Mutating a helical minibinder against the sulfurtransferase GlpE

The target was GlpE, a thiosulfate sulfurtransferase from a gammaproteobacterium. Its binding site spanned several helices and loops, with a hydrophobic patch, an acidic stretch and some exposed backbone available for hydrogen bonding.

Target sequence: MNFTRISVEEAAELIRENPGTVQIADIRDDESFETRHIDSAVHLHNSNLPEFLEQGNLEEPLLVYCYHGNMSQSAAAFFAEQGFKQAFSIDGGFEAWELLKQQA

The starting design, a 67-residue minibinder: SRRLRRALEEFIRNFRREAGALSRRVPEQFIESGRAIPAEEPDERVALRELKRLHEFGLALARIAAQ

Modelled complex:
């Protein structure tokens, strides 16, 4: 178990400080992703999950988020087991992310 | 195996937490009135779609982990 829980504030800072290198995975349903998602997030479908594992950069940070930050912990743990050295789960998920963006 | 069993137990626990959070998103005014704040898609149907996604994704992770 080598994943880390990260707040939305910390995730936003990580993205700002590492433009173009932070990988962001959205594990929500298709309609939620299509409606709104974190900029530059990759939508993980069941069908593209093997390709993501093959092509992902294991050395760079991976931020995983879901609706409220619970299932993303299981996903982040899974990715850490697959070799991602810096796997993060965003606490509060997309709901918390949107609240943060409303304050900005 | 013992490691696999623990991973499954944590997965189930996190799935239940997310499912609980999703079911609490249905507004009380929808529950009491049914039509007081109409949405393009009913909150109940949205929550069900989200729950189904999490279940299917969890199965996908388990299949890969078993390989």
């Amino acid at each position: 178990m080598n994943f880390t829980r990260i707040s939305v504030e910390e995730a936003a800072e990580l993205i700002r400080e590492n433009p173009g290198t932070v990988q962001i995975a959205d594990i929500r349903d298709d309609e939620s992703f299509e409606t709104r998602h974190i900029d530059s997030a990759v939508h993980l479908h069941n069908s593209n999950l093997p390709e993501f594992l093959e092509q992902g950069n294991l050395e760079e940070p991976l931020l995983v988020y879901c609706y409220h930050g619970n299932m993303s912990q299981s996903a982040a743990a899974f990715f850490a087991e697959q070799g991602f050295k810096q796997a993060f789960s965003i606490d509060g998920g997309f709901e918390a992310w949107e609240l943060l963006k409303q304050q900005a | 195996s013992r490691r696999l069993r623990r991973a499954l137990e944590e997965f189930i626990r996190n799935f239940r937490r997310e499912a609980g959070a999703l079911s609490r998103r249905v507004p009380e005014q929808f529950i009491e009135s049914g039509r007081a704040i109409p949405a393009e898609e009913p909150d109940e149907r949205v929550a069900l779609r989200e729950l189904k996604r999490l279940h299917e994704f969890g199965l996908a992770l388990a299949r890969i982990a078993a390989q």

All structures and outcomes here were computed rather than measured, with each mutation's effect judged from the predicted interface. Every mutant was made from the best design so far, which I call the parent, and compared with it.

In the starting model, the binder's first helix ran along target residues Tyr67 to Ser74. Its second helix reached from the target's acidic Asp29 and Glu31 to the hydrophobic patch formed by Leu49, Leu53 and Phe78.

Taken on its own, Ile64Trp was predicted to disfavor binding, and the parent was kept. Ile64, near the end of the binder's second helix, had rested against target Leu49, Leu53 and Phe78. The mutant could not be placed reliably, so its contacts were unknown. Tryptophan is also hydrophobic, but its broad, rigid ring may have been too large for a spot that fitted isoleucine.

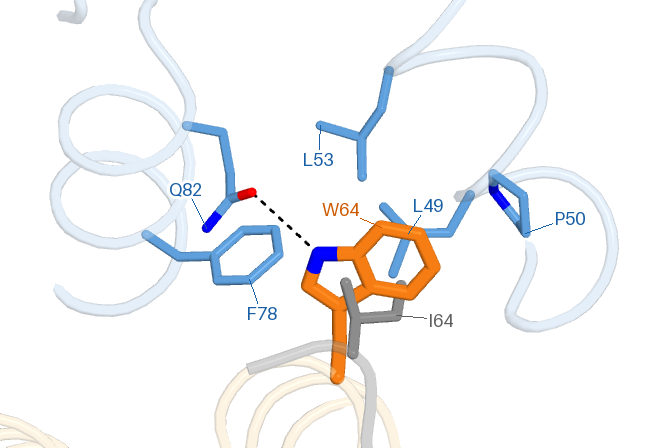
Ile64Trp, with the old side chain in gray, the new one in orange, and target residues including Leu49, Leu53 and Phe78 in blue. Each close-up shows one of several predicted models, with close polar atoms joined by dashes; the text counts only contacts that most of the models share.

With Glu18Tyr/Glu50Val in the binder, the complex was expected to be far less stable, and the pair was dropped. Glu18, in the first helix, had hydrogen-bonded to the backbone of target His68, Asn70 and Met71, and to the His68 and Asn70 side chains. Glu50, in the second, had leaned on target Tyr67. Tyrosine probably could not reproduce a carboxylate's hydrogen bonds, but with two mutations and no trustworthy model, the blame could not be divided.

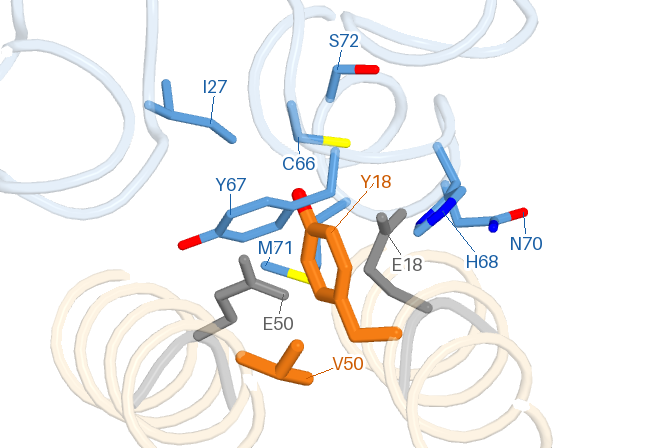
Glu18Tyr/Glu50Val laid onto the parent's pose, near target Tyr67, His68, Asn70 and Met71.

The Arg49His mutant underperformed the parent in predicted binding and was set aside. From the second helix, Arg49 had formed salt bridges with target Asp29 and Glu31. The mutant's position on the target was uncertain, but histidine is shorter and mostly uncharged at neutral pH, so it was plausibly a poorer partner for those acids.

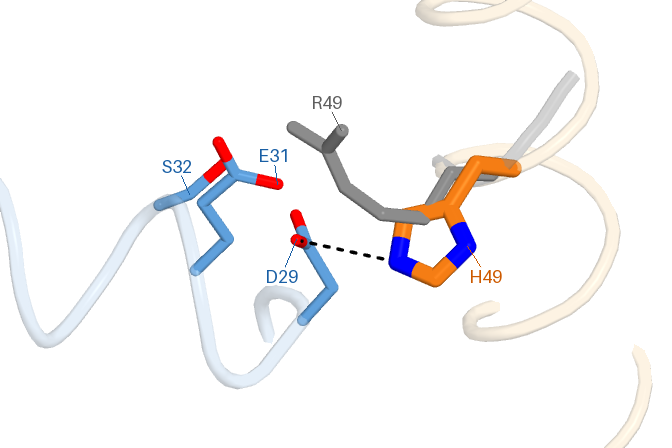
Arg49His beside target Asp29, Glu31 and Ser32.

Following Glu50Leu, the target was predicted to be bound far worse than by the parent, so the glutamate stayed. Binder Glu50 sat close to target Asp29, and on paper leucine would remove that repulsion while still covering target Tyr67. Yet no dependable complex emerged, and the parent's contacts did not explain the loss. A nearby like charge was not enough to show that a residue was dispensable.

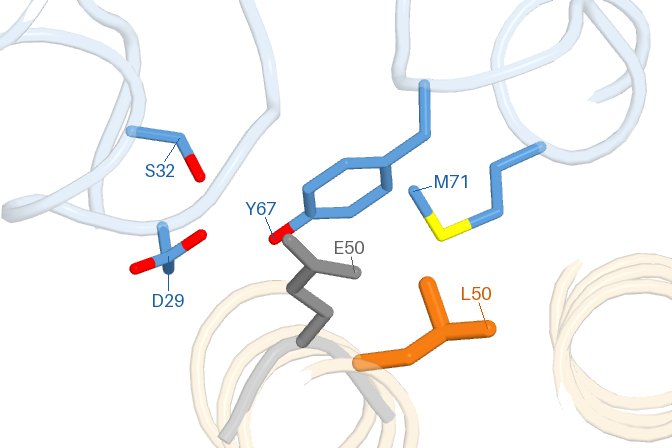
Glu50Leu with target Asp29, Ser32, Tyr67 and Met71.

The thing to know about Arg3Leu/Phe57Ser is that it greatly weakened the modelled interaction, and neither mutation was kept. Arg3, early in the first helix, had made a salt bridge with target Glu81, while Phe57, in the second, had touched target Ile27. The mutant had no clear binding mode. Losing the charge pair, the aromatic bulk or both could have been responsible.

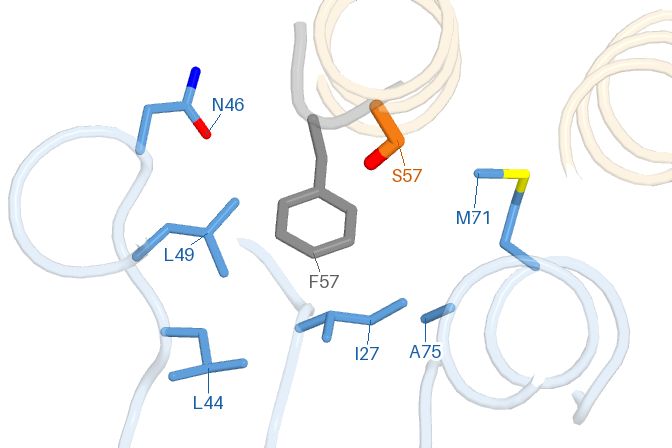
Phe57Ser laid onto the parent's pose, among target residues including Ile27, Leu44 and Leu49.

Binding was next evaluated for Glu18Lys/Arg49Tyr, which hurt it badly in the prediction and was discarded. The pair reversed the charge facing the target's His68 to Met71 backbone and removed the charge paired with target Asp29 and Glu31. Lysine cannot accept hydrogen bonds as glutamate does, and tyrosine is neutral, so either could have done harm. The model was too uncertain to show new contacts.

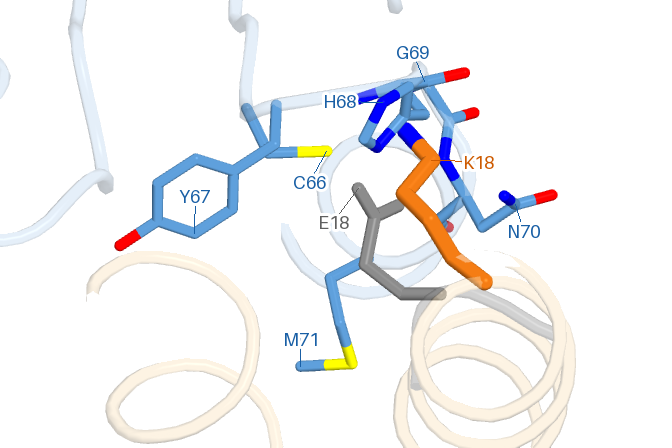
Glu18Lys laid onto the parent's pose, beside target Cys66 through Met71.

By itself, Ala7Leu appeared to favor binding in the model, and this mutant became the parent. Ala7, in the first helix, had no consistent contact with the target, and leucine only grazed target Met1. Elsewhere, binder Phe57 gained contact with target Leu44, and binder Ala65 with target Phe78. The benefit may therefore have been indirect, with the larger side chain adjusting how the helices sat on the site.

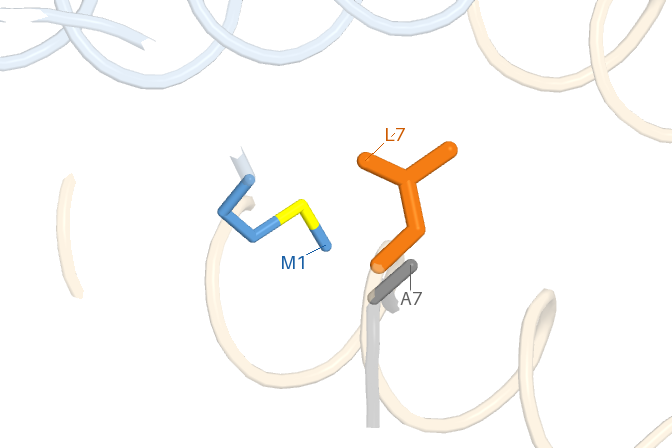
Ala7Leu near target Met1.

Once the binder acquired Arg25Glu/Arg53His, the complex was predicted to be far more stable, and both mutations were carried forward. Position 25, in the first helix, made no persistent target contact before or after. In the second helix, His53 kept arginine's hydrogen bonds to the backbone of target Ile27 and Arg28 and its contact with Arg28 and Asp29, but gave up the bonds to Asn46 and the Leu44 backbone. Binder Phe57 now reached target His45, while hydrogen bonds from binder Glu18 to the target's His68 side chain and from the binder's Glu56 backbone to target Asn46 disappeared. A compact histidine may have fitted better beside target Arg28, but neither mutation was tested alone, and the contacts did not readily explain so large a gain.

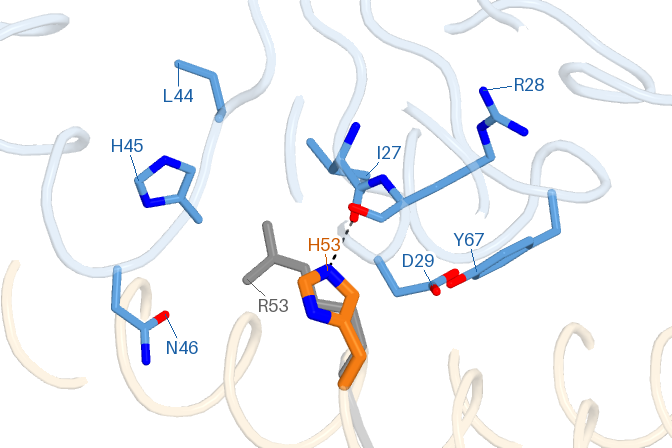
Arg53His with target residues including Ile27, Arg28, Asp29 and Asn46.

The Ile64Arg mutant fell far short of the new parent in computed binding and was dropped. Arginine still lay against target Leu49 and Phe78, but touched Pro50 in place of Leu53, and binder Leu61 lost contact with target Leu49. A charge was probably costly on this greasy surface. Together with the tryptophan result, this suggested a preference for a medium-sized aliphatic side chain.

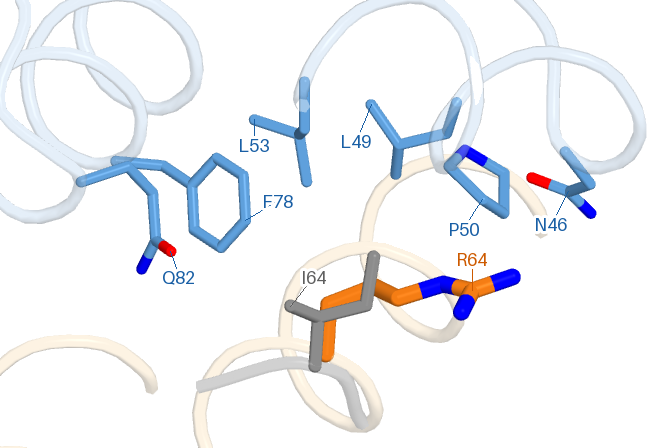
Ile64Arg among target residues including Leu49, Pro50, Leu53 and Phe78.

After Arg17Ala, the target was expected to be bound about as well as by the parent, which was retained. Both side chains touched target Asn70 from the first helix, so arginine's length and charge seemed to add little there.

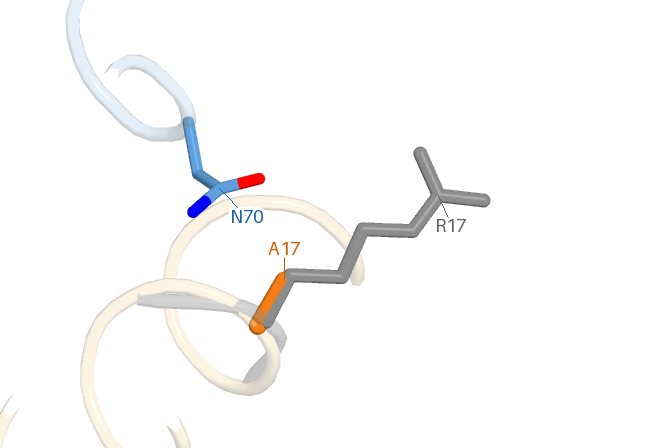
Arg17Ala next to target Asn70.

The main point about Phe57Leu is that it sharply weakened the predicted interaction, so phenylalanine stayed. In the parent, the ring lay against target Ile27, Leu44 and His45. Leucine held on to Ile27 and His45 but no longer reached Leu44. Hydrophobicity alone seemed insufficient, and the ring's size and flat shape probably mattered.

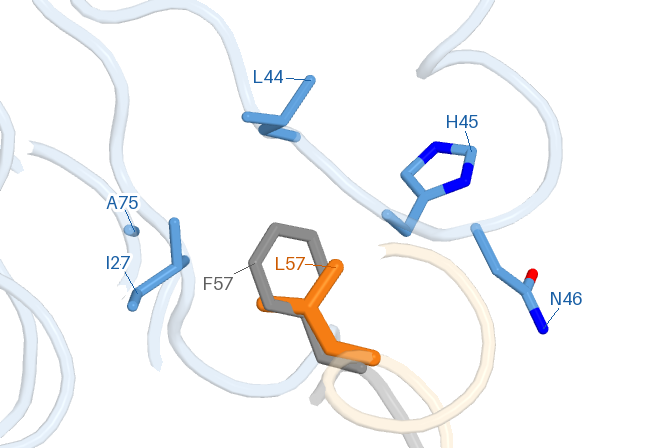
Phe57Leu with target residues including Ile27, Leu44 and His45.

Binding was computed for Glu18Arg, which hurt it severely and was rejected. Glutamate had hydrogen-bonded to the backbone of target His68, Asn70 and Met71, whereas arginine found no lasting contact. The binder shifted, and its Asn14 lost hold of target Asn70, Met71 and Ser74. New contacts from binder Leu4 to target Phe78 and Glu81, and from binder His53 to the target's Asp29 backbone, did not compensate. The likely explanation, consistent with the tyrosine and lysine mutants, was that this stretch of backbone favored a carboxylate to accept its hydrogen bonds.

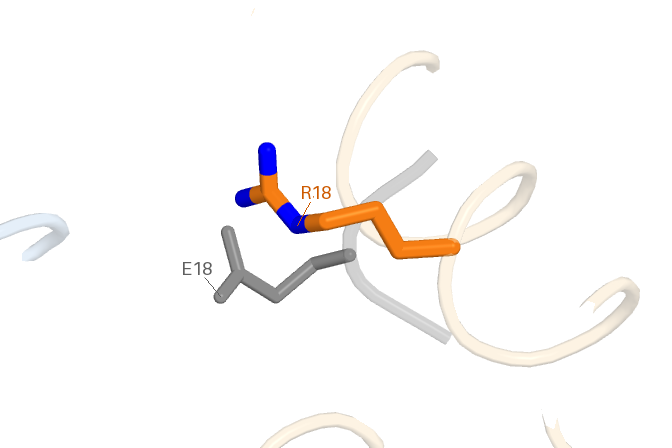
Glu18Arg, with the old binder laid onto the new pose and no target residue close enough to draw.

Taken alone, Phe11Met was predicted to favor binding, and it joined the parent. Phe11, in the first helix, had by now only brushed target Met71 and Ser74, while methionine settled against both. Binder Glu25 also gained contact with target His68. A flexible nonpolar chain presumably followed this surface more closely than a rigid ring could.

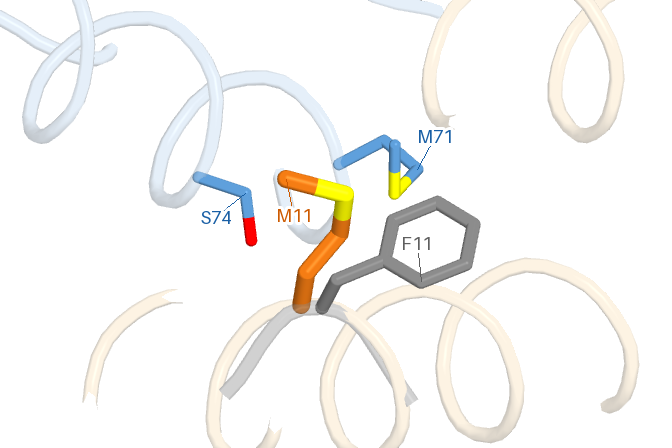
Phe11Met beside target Met71 and Ser74.

With Leu61Phe added, the modelled complex was far less stable, so leucine was kept. Both residues contacted target Leu49, Ala75 and Phe78 from the second helix, so the local contacts did not explain the drop. Farther away, binder Glu25 lost its hydrogen bond and packing with target His68, along with its proximity to target Glu95. The bulkier ring may have nudged the binder out of its fit.

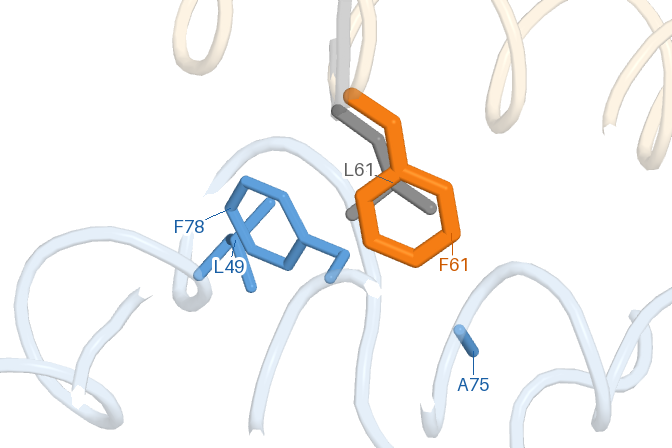
Leu61Phe with target Leu49, Ala75 and Phe78.

The Met11Asn mutant's predicted binding trailed the parent's by a wide margin, and methionine stayed. Asparagine made a hydrogen bond to target Ser74 but gave up the packing against Met71 and Ser74, and binder Glu25 no longer rested on target His68. Close nonpolar contact seemed to be worth more here than an added polar bond.

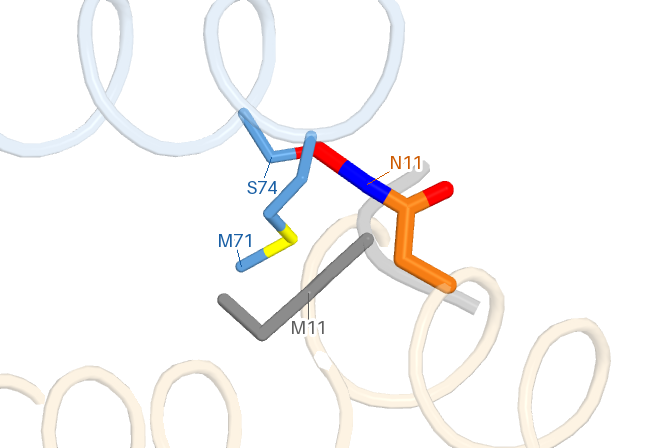
Met11Asn beside target Met71 and Ser74.

Following Met11Phe/His53Asn, the target was predicted to be bound worse than by the parent, and the pair was dropped. Phe11 touched target Met71 but not Ser74. Asn53 kept the hydrogen bond to the target's Ile27 backbone and the contact with Asp29, and added a bond to Tyr67, but lost Arg28. Binder Arg3 gained packing against target Glu81, while binder Glu25 lost its packing against target His68. Undoing the earlier gain at position 11 could have accounted for the decline, so asparagine's own effect remained unresolved.

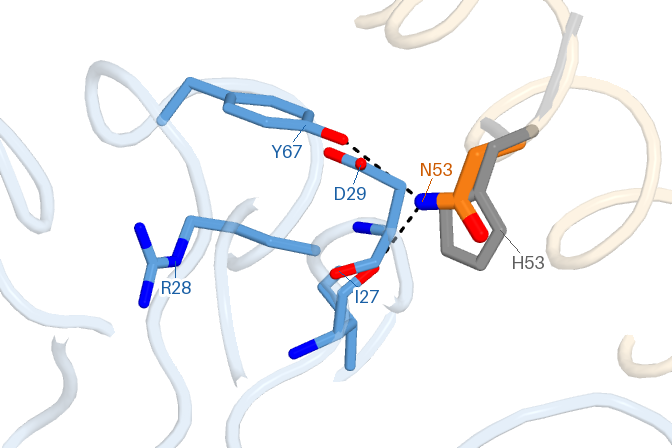
His53Asn with target Ile27, Arg28, Asp29 and Tyr67.

The thing to know about Arg17Ala, tried again on the current parent, is that it left the predicted interaction essentially alone, and it was not adopted. Alanine again preserved the contact with target Asn70, supporting the idea that this position did not need a long, charged side chain.

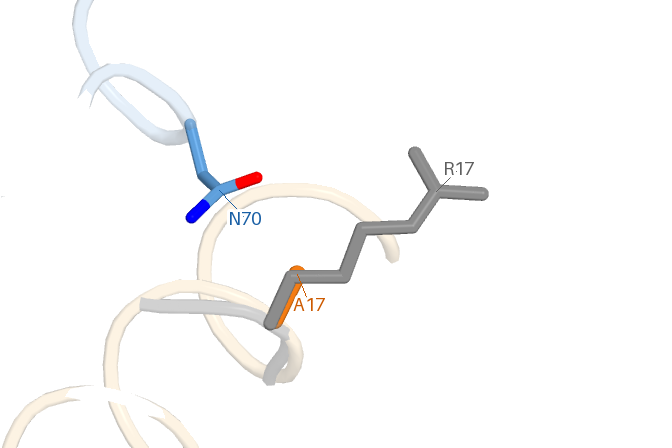
Arg17Ala alongside target Asn70.

The best design overall was Ala7Leu/Phe11Met/Arg25Glu/Arg53His. Its interface was modelled with confidence, and its predicted binding was far better than that of the starting design.

Final sequence: SRRLRRLLEEMIRNFRREAGALSREVPEQFIESGRAIPAEEPDERVALRELKHLHEFGLALARIAAQ

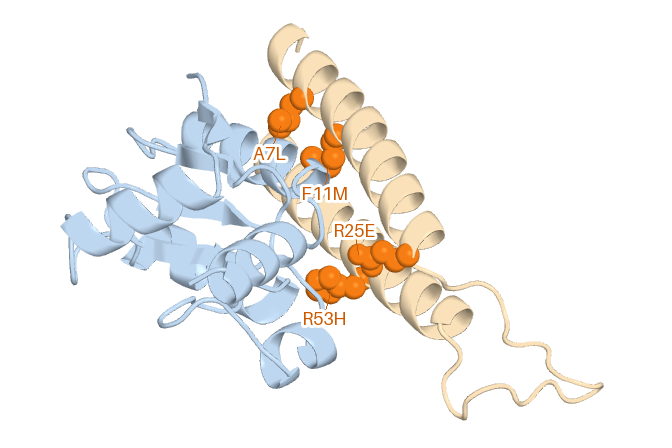
The whole final complex, with the target in pale blue, the binder in pale orange and the side chains that differ from the start as orange spheres.

For polar contacts with this target, the predictions favored a binder with Glu18 facing the target's His68 to Met71 backbone and Arg49 paired with target Asp29 and Glu31. They also favored keeping Glu50 against target Tyr67, despite the neighboring acid. Binder His53, bonded to the backbone of target Ile27 and Arg28, and Glu25, which ended up beside target His68, were favored as a pair.

For nonpolar contacts, the predictions favored closely matched shapes: flexible Met11 on target Met71 and Ser74, aromatic Phe57 across target Ile27, Leu44 and His45, and aliphatic Leu61 and Ile64 on the patch around target Leu49 and Phe78. Leucine was preferred to alanine at binder position 7, while position 17 tolerated alanine. The changes they argued against were a positive charge at 18, loss of the charge at 49 or 50, a short polar residue at 11, a smaller side chain at 57, aromatic bulk at 61 or 64, and arginine at 64.